# Nanobody replacements against a glyoxalase-family protein

The target is a Glyoxalase/Bleomycin resistance protein/Dihydroxybiphenyl dioxygenase from Pezizomycotina; the sequence shown may be one domain of it.

Target sequence: MASPSSYPPGTHHVPPPRASSPATANFRLNHLMLRITNPEASLRFYNDFLGLHTIFVFNTGAWTIYYLGPPSVSMSELGTASGLLELYHIPGHLDAYKNGNENGGEGFGHIGFTVPDVENALQRAAEFGFKVIKPLGENGVETMGVPSFVKDEDVVEGYKFVFRQLAFVVDPDGYWVELVPQVVRSPSN

Starting nanobody, numbered sequentially along the chain: QVKLQESGGGLVQPGESLTLSCAVSVRISDFRSVGWYRQAPGKQREMVASILKDGSTIYLDSVKGRFTVSRDNTKNTVKLQMNSLKPEDTAIYYCNAFRLESGRLYDYWGQGTQVTVSS

Predicted starting complex, target first:
Amino acid sequence: MASPSSYPPGTHHVPPPRASSPATANFRLNHLMLRITNPEASLRFYNDFLGLHTIFVFNTGAWTIYYLGPPSVSMSELGTASGLLELYHIPGHLDAYKNGNENGGEGFGHIGFTVPDVENALQRAAEFGFKVIKPLGENGVETMGVPSFVKDEDVVEGYKFVFRQLAFVVDPDGYWVELVPQVVRSPSN
Amino acid sequence: QVKLQESGGGLVQPGESLTLSCAVSVRISDFRSVGWYRQAPGKQREMVASILKDGSTIYLDSVKGRFTVSRDNTKNTVKLQMNSLKPEDTAIYYCNAFRLESGRLYDYWGQGTQVTVSS
């Protein structure tokens, strides 16, 4: 049986700095992969709306890989970059993919982009016709990506203080994408 | 079955006003957003105005100050007041409603109503 957390709720716990290890020197979280149904729509979302760039396209013979990243990253720099997004288009797959948030139980939740101005990003999303599922200022477990047994009264104000600073849009396949200000204010103790 | 029915489109002169209405067959307070999109020939569809569940509104930049979206939760209607109409506002206008139900996404569209602003 899982025990309740020993961390006090409602504030950031910041552990002491960790000494780096030679065994993991130069390791990085390099990329994430998502499956997509419509490459043109996804590139409009990630490149045109969110400012990524297609670094390469690779046709495996059975599916096509669209490899995206910041415009400053070339193919020769893939091994030292972070913030890369790998998209698989599998032409024989016609059904919608699950977004990971049905009943909060499917493992994957969302990806996040930090942006300088969340309200401006939401305005641009609207101009592109993309859905805003959570505006700034809103709180509610409906958009927190948790199972239905978690109720609004179970969530402490310290988290709600953080959550109202965040927004969510959905991509063309229904994946949740968090828009995060580059400075998120922490709750008071 | 969710149904969305637009009305109020038509032909107008530049500078005139028009009100679009959308009747929704179910409670609109259940939706994450309700609002209006438009599509002109040869162009991508764009969001014009949207009301989110918390009552906040989002407008396309080119219509801010001229268009106003509103909803009536008692009558289950969404309205778009369009003032100072311009030829570039000519498009088919679609009512849209979007809801989130236990993490699942549902997107509903009306059949559209034509708005034409003479040049």

Every structure and every effect on binding described here is computed, not measured in an experiment.

## Trial 1: Asp54 to Glu and Phe98 to Asn

Q: What happens when Asp54 to Glu, in CDR2, is combined with Phe98 to Asn, in CDR3? The first keeps the negative charge on a longer side chain; the second swaps an aromatic ring for a small polar group.

A: The pair is much less likely to bind, by the model, so the starting design remains the incumbent. There, Asp54 sits against the target's Glu138, a residue of like charge, while Phe98 packs against the target's Lys131 and Ile133. The variant has no reliable modelled pose, so its new contacts can't be read. One plausible reason is that Asn gives up the nonpolar surface of Phe98, but the trial doesn't separate the two replacements.

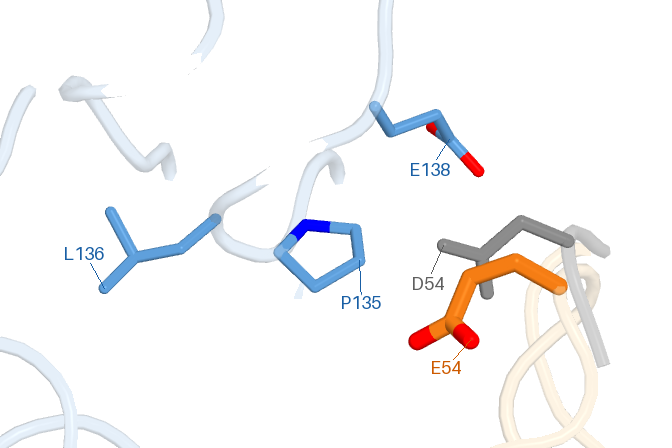
Asp54 to Glu, with the old side chain in gray, the new one in orange and the target's Pro135, Leu136 and Glu138 in blue. These views use one predicted model apiece and draw its polar contacts as dashes; the text counts only contacts that most of the models share.

## Trial 2: Lys53 to Arg and Leu105 to Ser

Q: How does the nanobody fare with Lys53 to Arg in CDR2, which preserves a positive charge, and Leu105 to Ser in CDR3, which trades a greasy side chain for a small polar one?

A: It is expected to be a weaker binder, and the incumbent stands. Arg53 keeps the salt bridge that Lys53 makes with the target's Glu142. Leu105 packs on the target's Gly174, whereas Ser105 only grazes the target's Val170. Elsewhere, the binder's Tyr37 loses its hydrogen bond to the target's Lys131, and Leu100 no longer packs on Glu142. The smaller, polar side chain at 105 may contribute to the decline, though the two replacements arrive together.

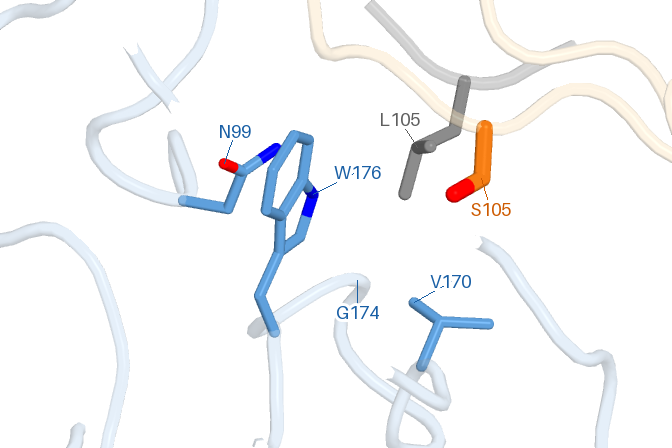
Leu105 to Ser, shown with the target's Asn99, Val170, Gly174 and Trp176.

## Trial 3: Leu52 to Gly and Leu100 to Tyr

Q: What is the effect of Leu52 to Gly, which removes a CDR2 side chain, together with Leu100 to Tyr, which puts a larger aromatic residue in CDR3?

A: This variant underperforms in silico by a wide margin, leaving the starting design in place. In that design, Leu52 packs on the target's Pro135, and Leu100 packs on the target's Glu142 and Trp176. No dependable pose is available for the variant. Gly52 has no side chain to cover Pro135, which may be part of the problem; the share due to Tyr100 is unknown.

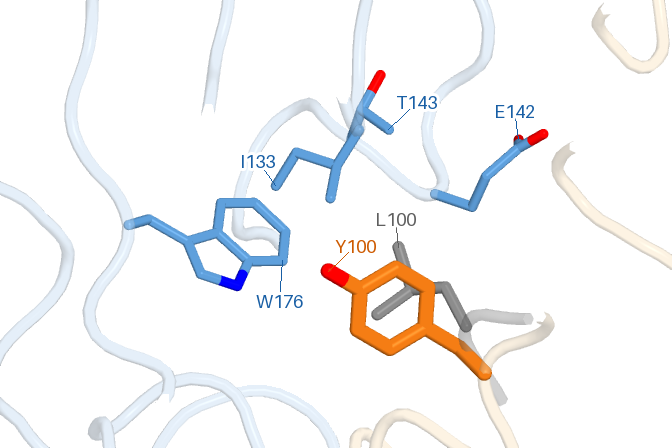
Leu100 to Tyr, shown with the target's Ile133, Glu142, Thr143 and Trp176.

## Trial 4: Phe98 to Gln and Arg104 to His

Q: Can CDR3 take Phe98 to Gln, a polar replacement for an aromatic ring, along with Arg104 to His, which shortens a positively charged side chain and weakens its charge?

A: By the model, the double variant is far less likely to bind, and the incumbent is unchanged. Phe98 packs on the target's Lys131 and Ile133, while Arg104 forms a salt bridge with the target's Glu102. The variant's own contacts are too uncertain to describe. Losing nonpolar surface at 98 and positive charge at 104 could both hurt, but nothing here divides the blame.

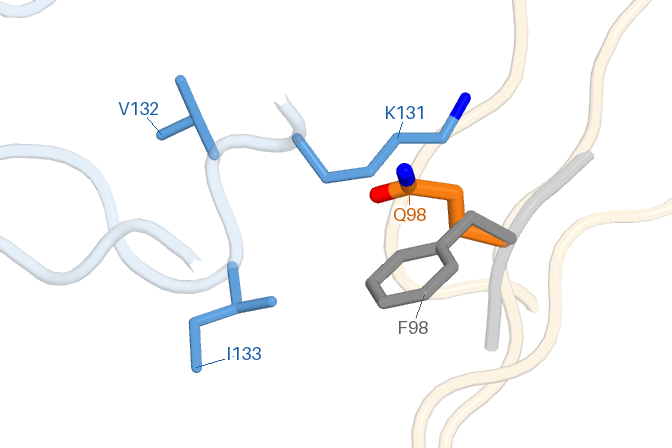
Phe98 to Gln, laid onto the earlier design's pose, with the target's Lys131, Val132 and Ile133.

## Trial 5: Leu105 to Ala

Q: What does Leu105 to Ala do on its own, keeping this CDR3 position nonpolar but making it smaller?

A: The replacement is expected to give a weaker binder, so it isn't carried forward. Leu105's packing on the target's Gly174 gives way to a slight touch of Ala105 on the target's Val170. The binder's Phe98 gains packing on Val170, and Gly103 gains a backbone hydrogen bond to the target's Trp176. Against that, Gln44 loses its packing on the target's Arg44, and Leu100 loses its packing on Glu142. The likeliest simple reason is size: Ala offers less surface than Leu.

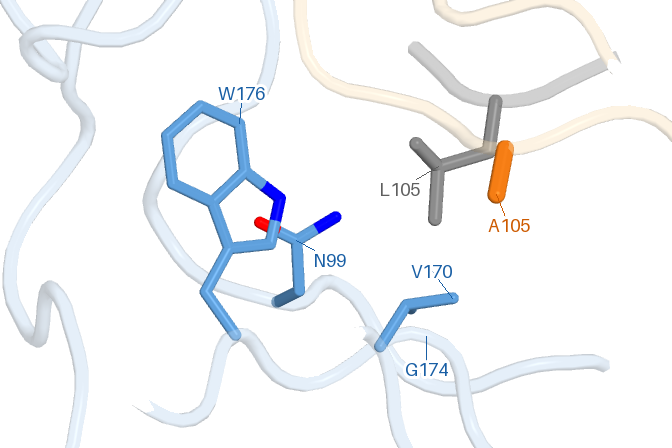
Leu105 to Ala, shown with the target's Asn99, Val170, Gly174 and Trp176.

## Trial 6: Asp54 to Ser

Q: How does Asp54 to Ser compare, exchanging a negative charge in CDR2 for a small, neutral, polar side chain?

A: It outperforms the starting design in silico and becomes the incumbent. Asp54 places its negative charge near the target's Glu138; Ser54 still packs there but now hydrogen-bonds to Glu138, through its backbone among other contacts. The binder's Arg32 also gains packing on the target's Ile133 and Thr143. Some contacts disappear, including Tyr37's hydrogen bond to Lys131 and Leu105's packing on Gly174. Relief of the repulsion between two negative charges probably helps.

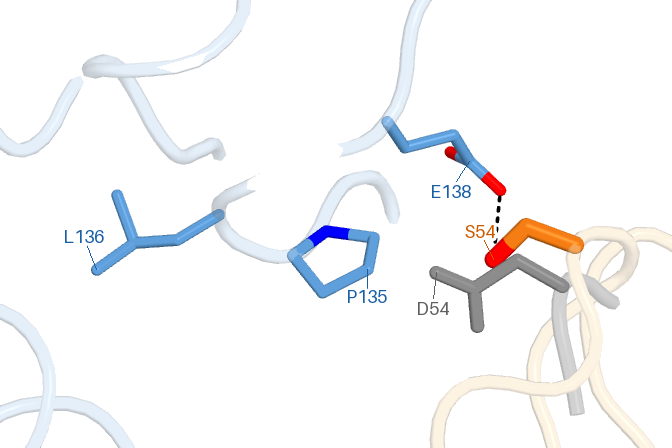
Asp54 to Ser, shown with the target's Pro135, Leu136 and Glu138.

## Trial 7: Asn96 to Tyr and Phe98 to Tyr

Q: What follows from placing two tyrosines in CDR3, through Asn96 to Tyr and Phe98 to Tyr?

A: A much weaker binder is expected, and the Ser54 design holds its place. Like Asn96 before it, Tyr96 makes only slight contact with the target's Lys131. Tyr98 keeps Phe98's packing on Lys131 and gains a side-chain hydrogen bond to the backbone of the target's Val132, but loses the packing on Ile133. Arg32 also stops packing on Ile133 and Thr143. The added bulk at 96 may disturb the fit, though the paired change leaves this unproven.

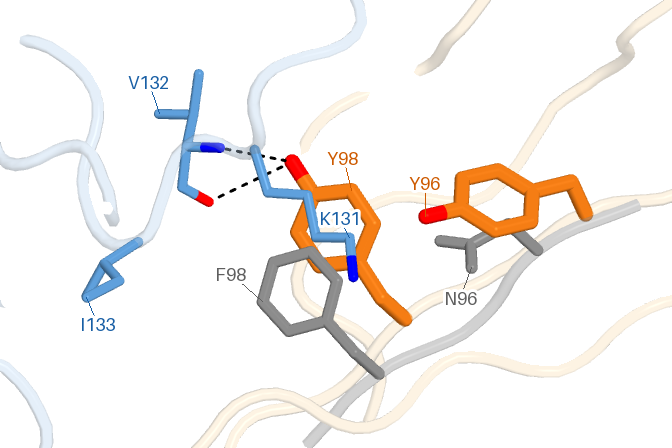
Phe98 to Tyr and Asn96 to Tyr, shown with the target's Lys131, Val132 and Ile133.

## Trial 8: Arg32 to Asn

Q: What if Arg32 to Asn replaces a long, positively charged CDR1 side chain with a short, neutral one?

A: The variant is less likely to bind, by the model, and Arg32 stays in the incumbent. Arg32 forms salt bridges with the target's Glu138 and Glu142, and its side chain hydrogen-bonds to the backbone of Ile133. Asn32 merely brushes Glu142. The binder's Lys53 also loses its salt bridge with Glu142. Asn can't supply the positive charge that suits this acidic patch, which is a likely cause of the drop.

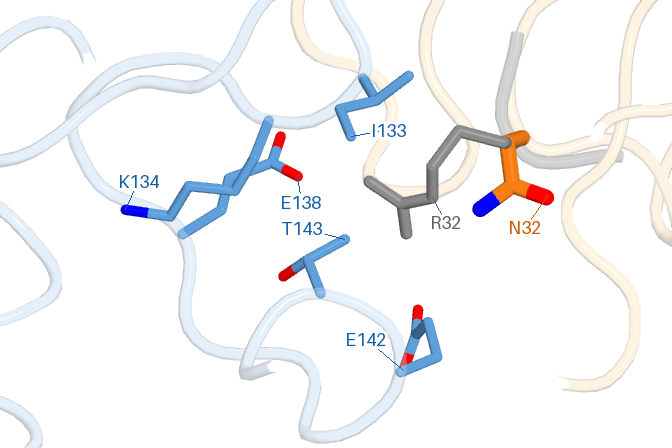
Arg32 to Asn, shown with the target's Ile133, Lys134, Glu138, Glu142 and Thr143.

## Trial 9: Ser33 to Ala

Q: Does Ser33 to Ala, which removes a hydroxyl group from CDR1, make a difference?

A: It does: the variant is expected to be a stronger binder and becomes the new incumbent, now carrying Ala33 and Ser54. Neither Ser33 nor Ala33 makes a steady contact with the target, and no other contact change accounts for the gain. The reason remains open.

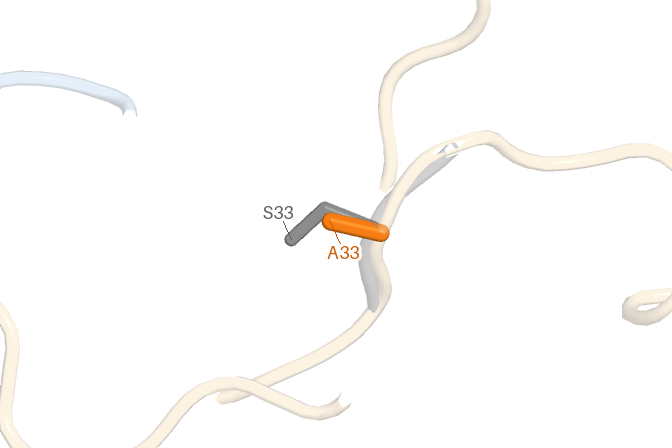
Ser33 to Ala, where no target residue is close enough to be drawn.

## Trial 10: Asn96 to Trp

Q: How does CDR3 respond to Asn96 to Trp, the exchange of a small polar residue for a very large aromatic one?

A: It underperforms in silico by a large margin, so Asn96 is retained. In the incumbent, Asn96 lies at the edge of the target's Lys131 with only light contact. The model offers no trustworthy pose for Trp96. Sheer size is a reasonable suspect, since Trp needs far more room than Asn.

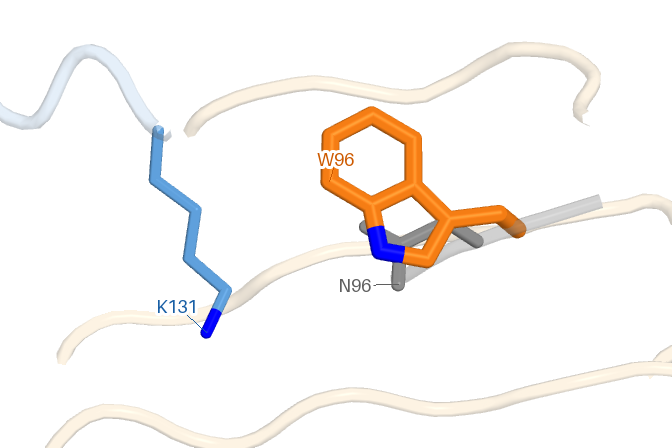
Asn96 to Trp, shown with the target's Lys131.

## Trial 11: Leu52 to Phe and Ser102 to Gly

Q: What comes of Leu52 to Phe, a larger and aromatic replacement in CDR2, paired with Ser102 to Gly, which strips a side chain from CDR3?

A: The pair outperforms the incumbent in silico, and both replacements are carried forward. Leu52 packs on the target's Ile133 and Pro135; Phe52 packs on Val132 and Pro135. Gly102 preserves the backbone-to-backbone hydrogen bond with the target's Asn103. The binder's Tyr37 regains its hydrogen bond to Lys131, and Met47 now packs on Val132, while Arg32 loses packing on Ile133. Phe's larger nonpolar surface may help, but Gly102 could also contribute.

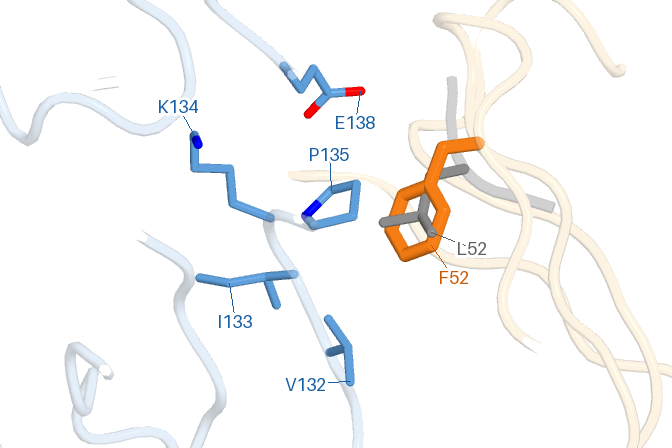
Leu52 to Phe, shown with the target's Val132, Ile133, Lys134, Pro135 and Glu138.

## Trial 12: Phe52 to Lys and Tyr59 to Thr

Q: Within CDR2, what is the result of Phe52 to Lys, which brings in a flexible positive charge, and Tyr59 to Thr, which shrinks an aromatic residue?

A: The double variant is far less likely to bind, by the model, and the incumbent keeps Phe52 and Tyr59. Lys52 still packs on the target's Pro135, and its side chain hydrogen-bonds to the backbone of Val132, where Phe52 had packed. Thr59 loses Tyr59's backbone hydrogen bond to the target's Gln123 and hardly meets that residue. The binder's Lys53 also loses its salt bridge with Glu142. Replacing a nonpolar ring with a charged chain probably suits this surface poorly, although Thr59 may share the cost.

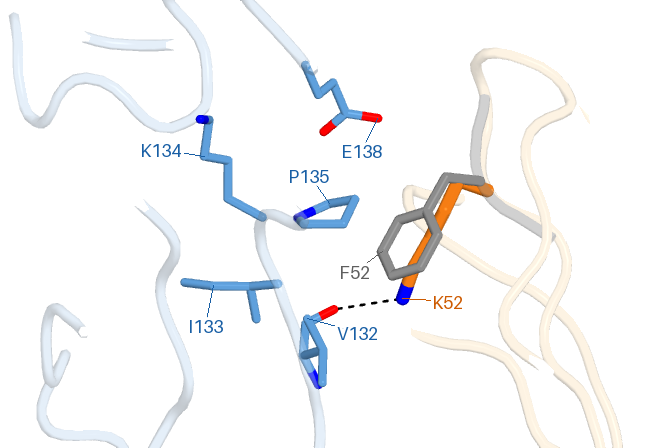
Phe52 to Lys, shown with the target's Val132, Ile133, Lys134, Pro135 and Glu138.

## Trial 13: Asp30 to Ser

Q: Does Asp30 to Ser, which removes a negative charge from CDR1, alter the prediction?

A: Hardly: the variant is expected to bind about as well as the incumbent, which stays in place. Neither Asp30 nor Ser30 holds a steady contact with the target, so a neutral result is unsurprising.

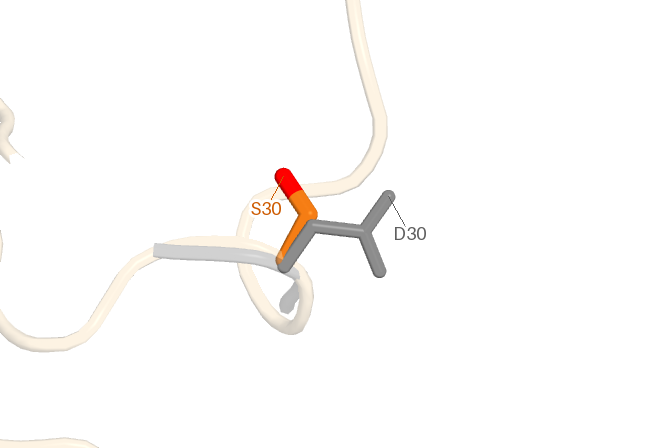
Asp30 to Ser, where no target residue is close enough to be drawn.

## Trial 14: Gly102 to Val and Asp107 to Gly

Q: What happens in CDR3 when Gly102 to Val adds a branched side chain and Asp107 to Gly removes a negatively charged one?

A: A far weaker binder is expected, and neither replacement is kept. Val102 maintains the backbone-to-backbone hydrogen bond with the target's Asn103 and adds packing there. Asp107 forms a salt bridge with the target's Lys131, but Gly107 has no steady contact. Hydrogen bonds to Lys131 from the binder's Tyr37 and Asn96 vanish too. Loss of the negative charge facing Lys131 is a likely contributor, though Val102 can't be cleared.

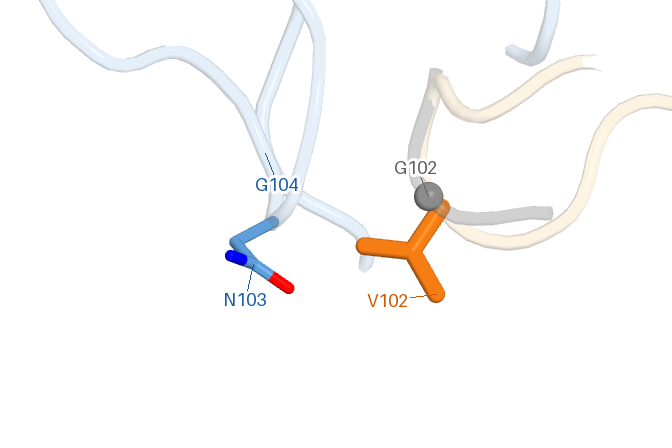
Gly102 to Val, shown with the target's Asn103 and Gly104.

## Trial 15: Ser56 to Gly

Q: What does Ser56 to Gly do, taking away a small polar side chain in CDR2?

A: The variant matches the incumbent in silico, so the incumbent is retained. Ser56 makes only slight contact with the target's Pro135 and Leu136, and Gly56 makes none that lasts. So little contact is lost that a level result seems reasonable.

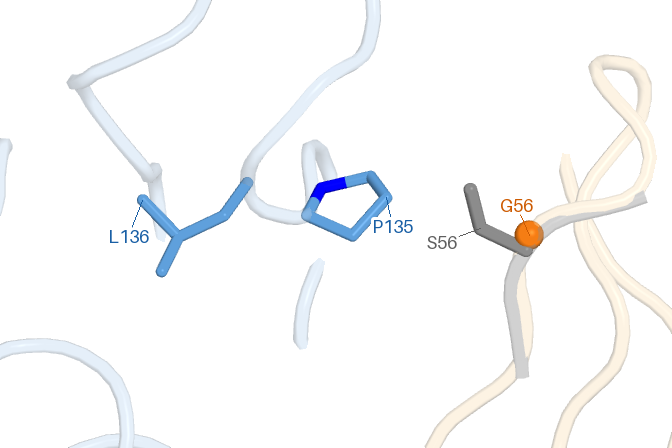
Ser56 to Gly, shown with the target's Pro135 and Leu136.

## The resulting design

Q: Which design stands at the end?

A: The best design carries Ala33, Phe52, Ser54 and Gly102, and is much more likely to bind than the starting nanobody, by the model.

Final sequence: QVKLQESGGGLVQPGESLTLSCAVSVRISDFRAVGWYRQAPGKQREMVASIFKSGSTIYLDSVKGRFTVSRDNTKNTVKLQMNSLKPEDTAIYYCNAFRLEGGRLYDYWGQGTQVTVSS

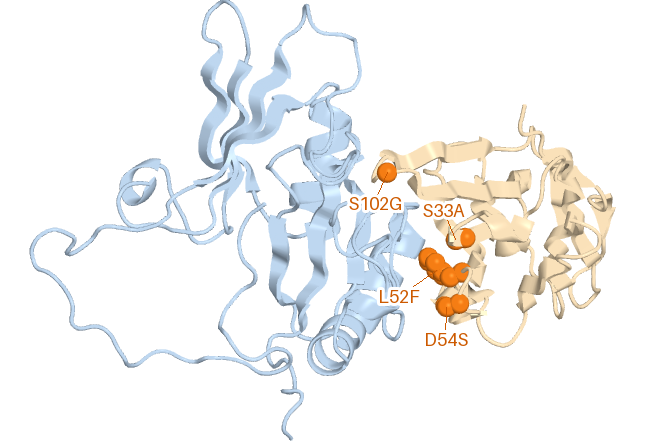
The whole final complex, with the target in pale blue, the binder in pale orange and the side chains that differ from the start as orange spheres.

## What this target wants from a binder

Q: Which positions carry the interface, what should they hold, and what should be avoided?

A: The predictions favor a positive charge at binder position 32, facing the target's Glu138 and Glu142; Asn there, tested alone, is worse. Lys53 also pairs with Glu142, and Arg can keep that salt bridge, but its effect on binding was never isolated. Near Glu138, position 54 favors small, neutral Ser over acidic Asp.

Nonpolar side chains suit the stretch from the target's Lys131 to Pro135. Phe is the best residue seen at 52, and Phe98 is worth keeping: Asn, Gln and Tyr all accompany large predicted losses, though always beside another replacement. Opposite Lys131, the predictions favor keeping Asp107, with the same doubt about a paired change, and a modest residue at 96, where Trp alone fares badly.

Leu105 does better than Ala in a direct comparison, although that test predates the later replacements. Gly102 belongs to a successful pair and keeps its backbone bond to the target's Asn103. Positions 30 and 56 tolerate the changes tried, while the benefit of Ala33 is a reminder that a residue without target contact can still shift the prediction.

The main things to avoid are acidic groups beside Glu138, loss of positive charge near Glu142, and oversized residues at 96.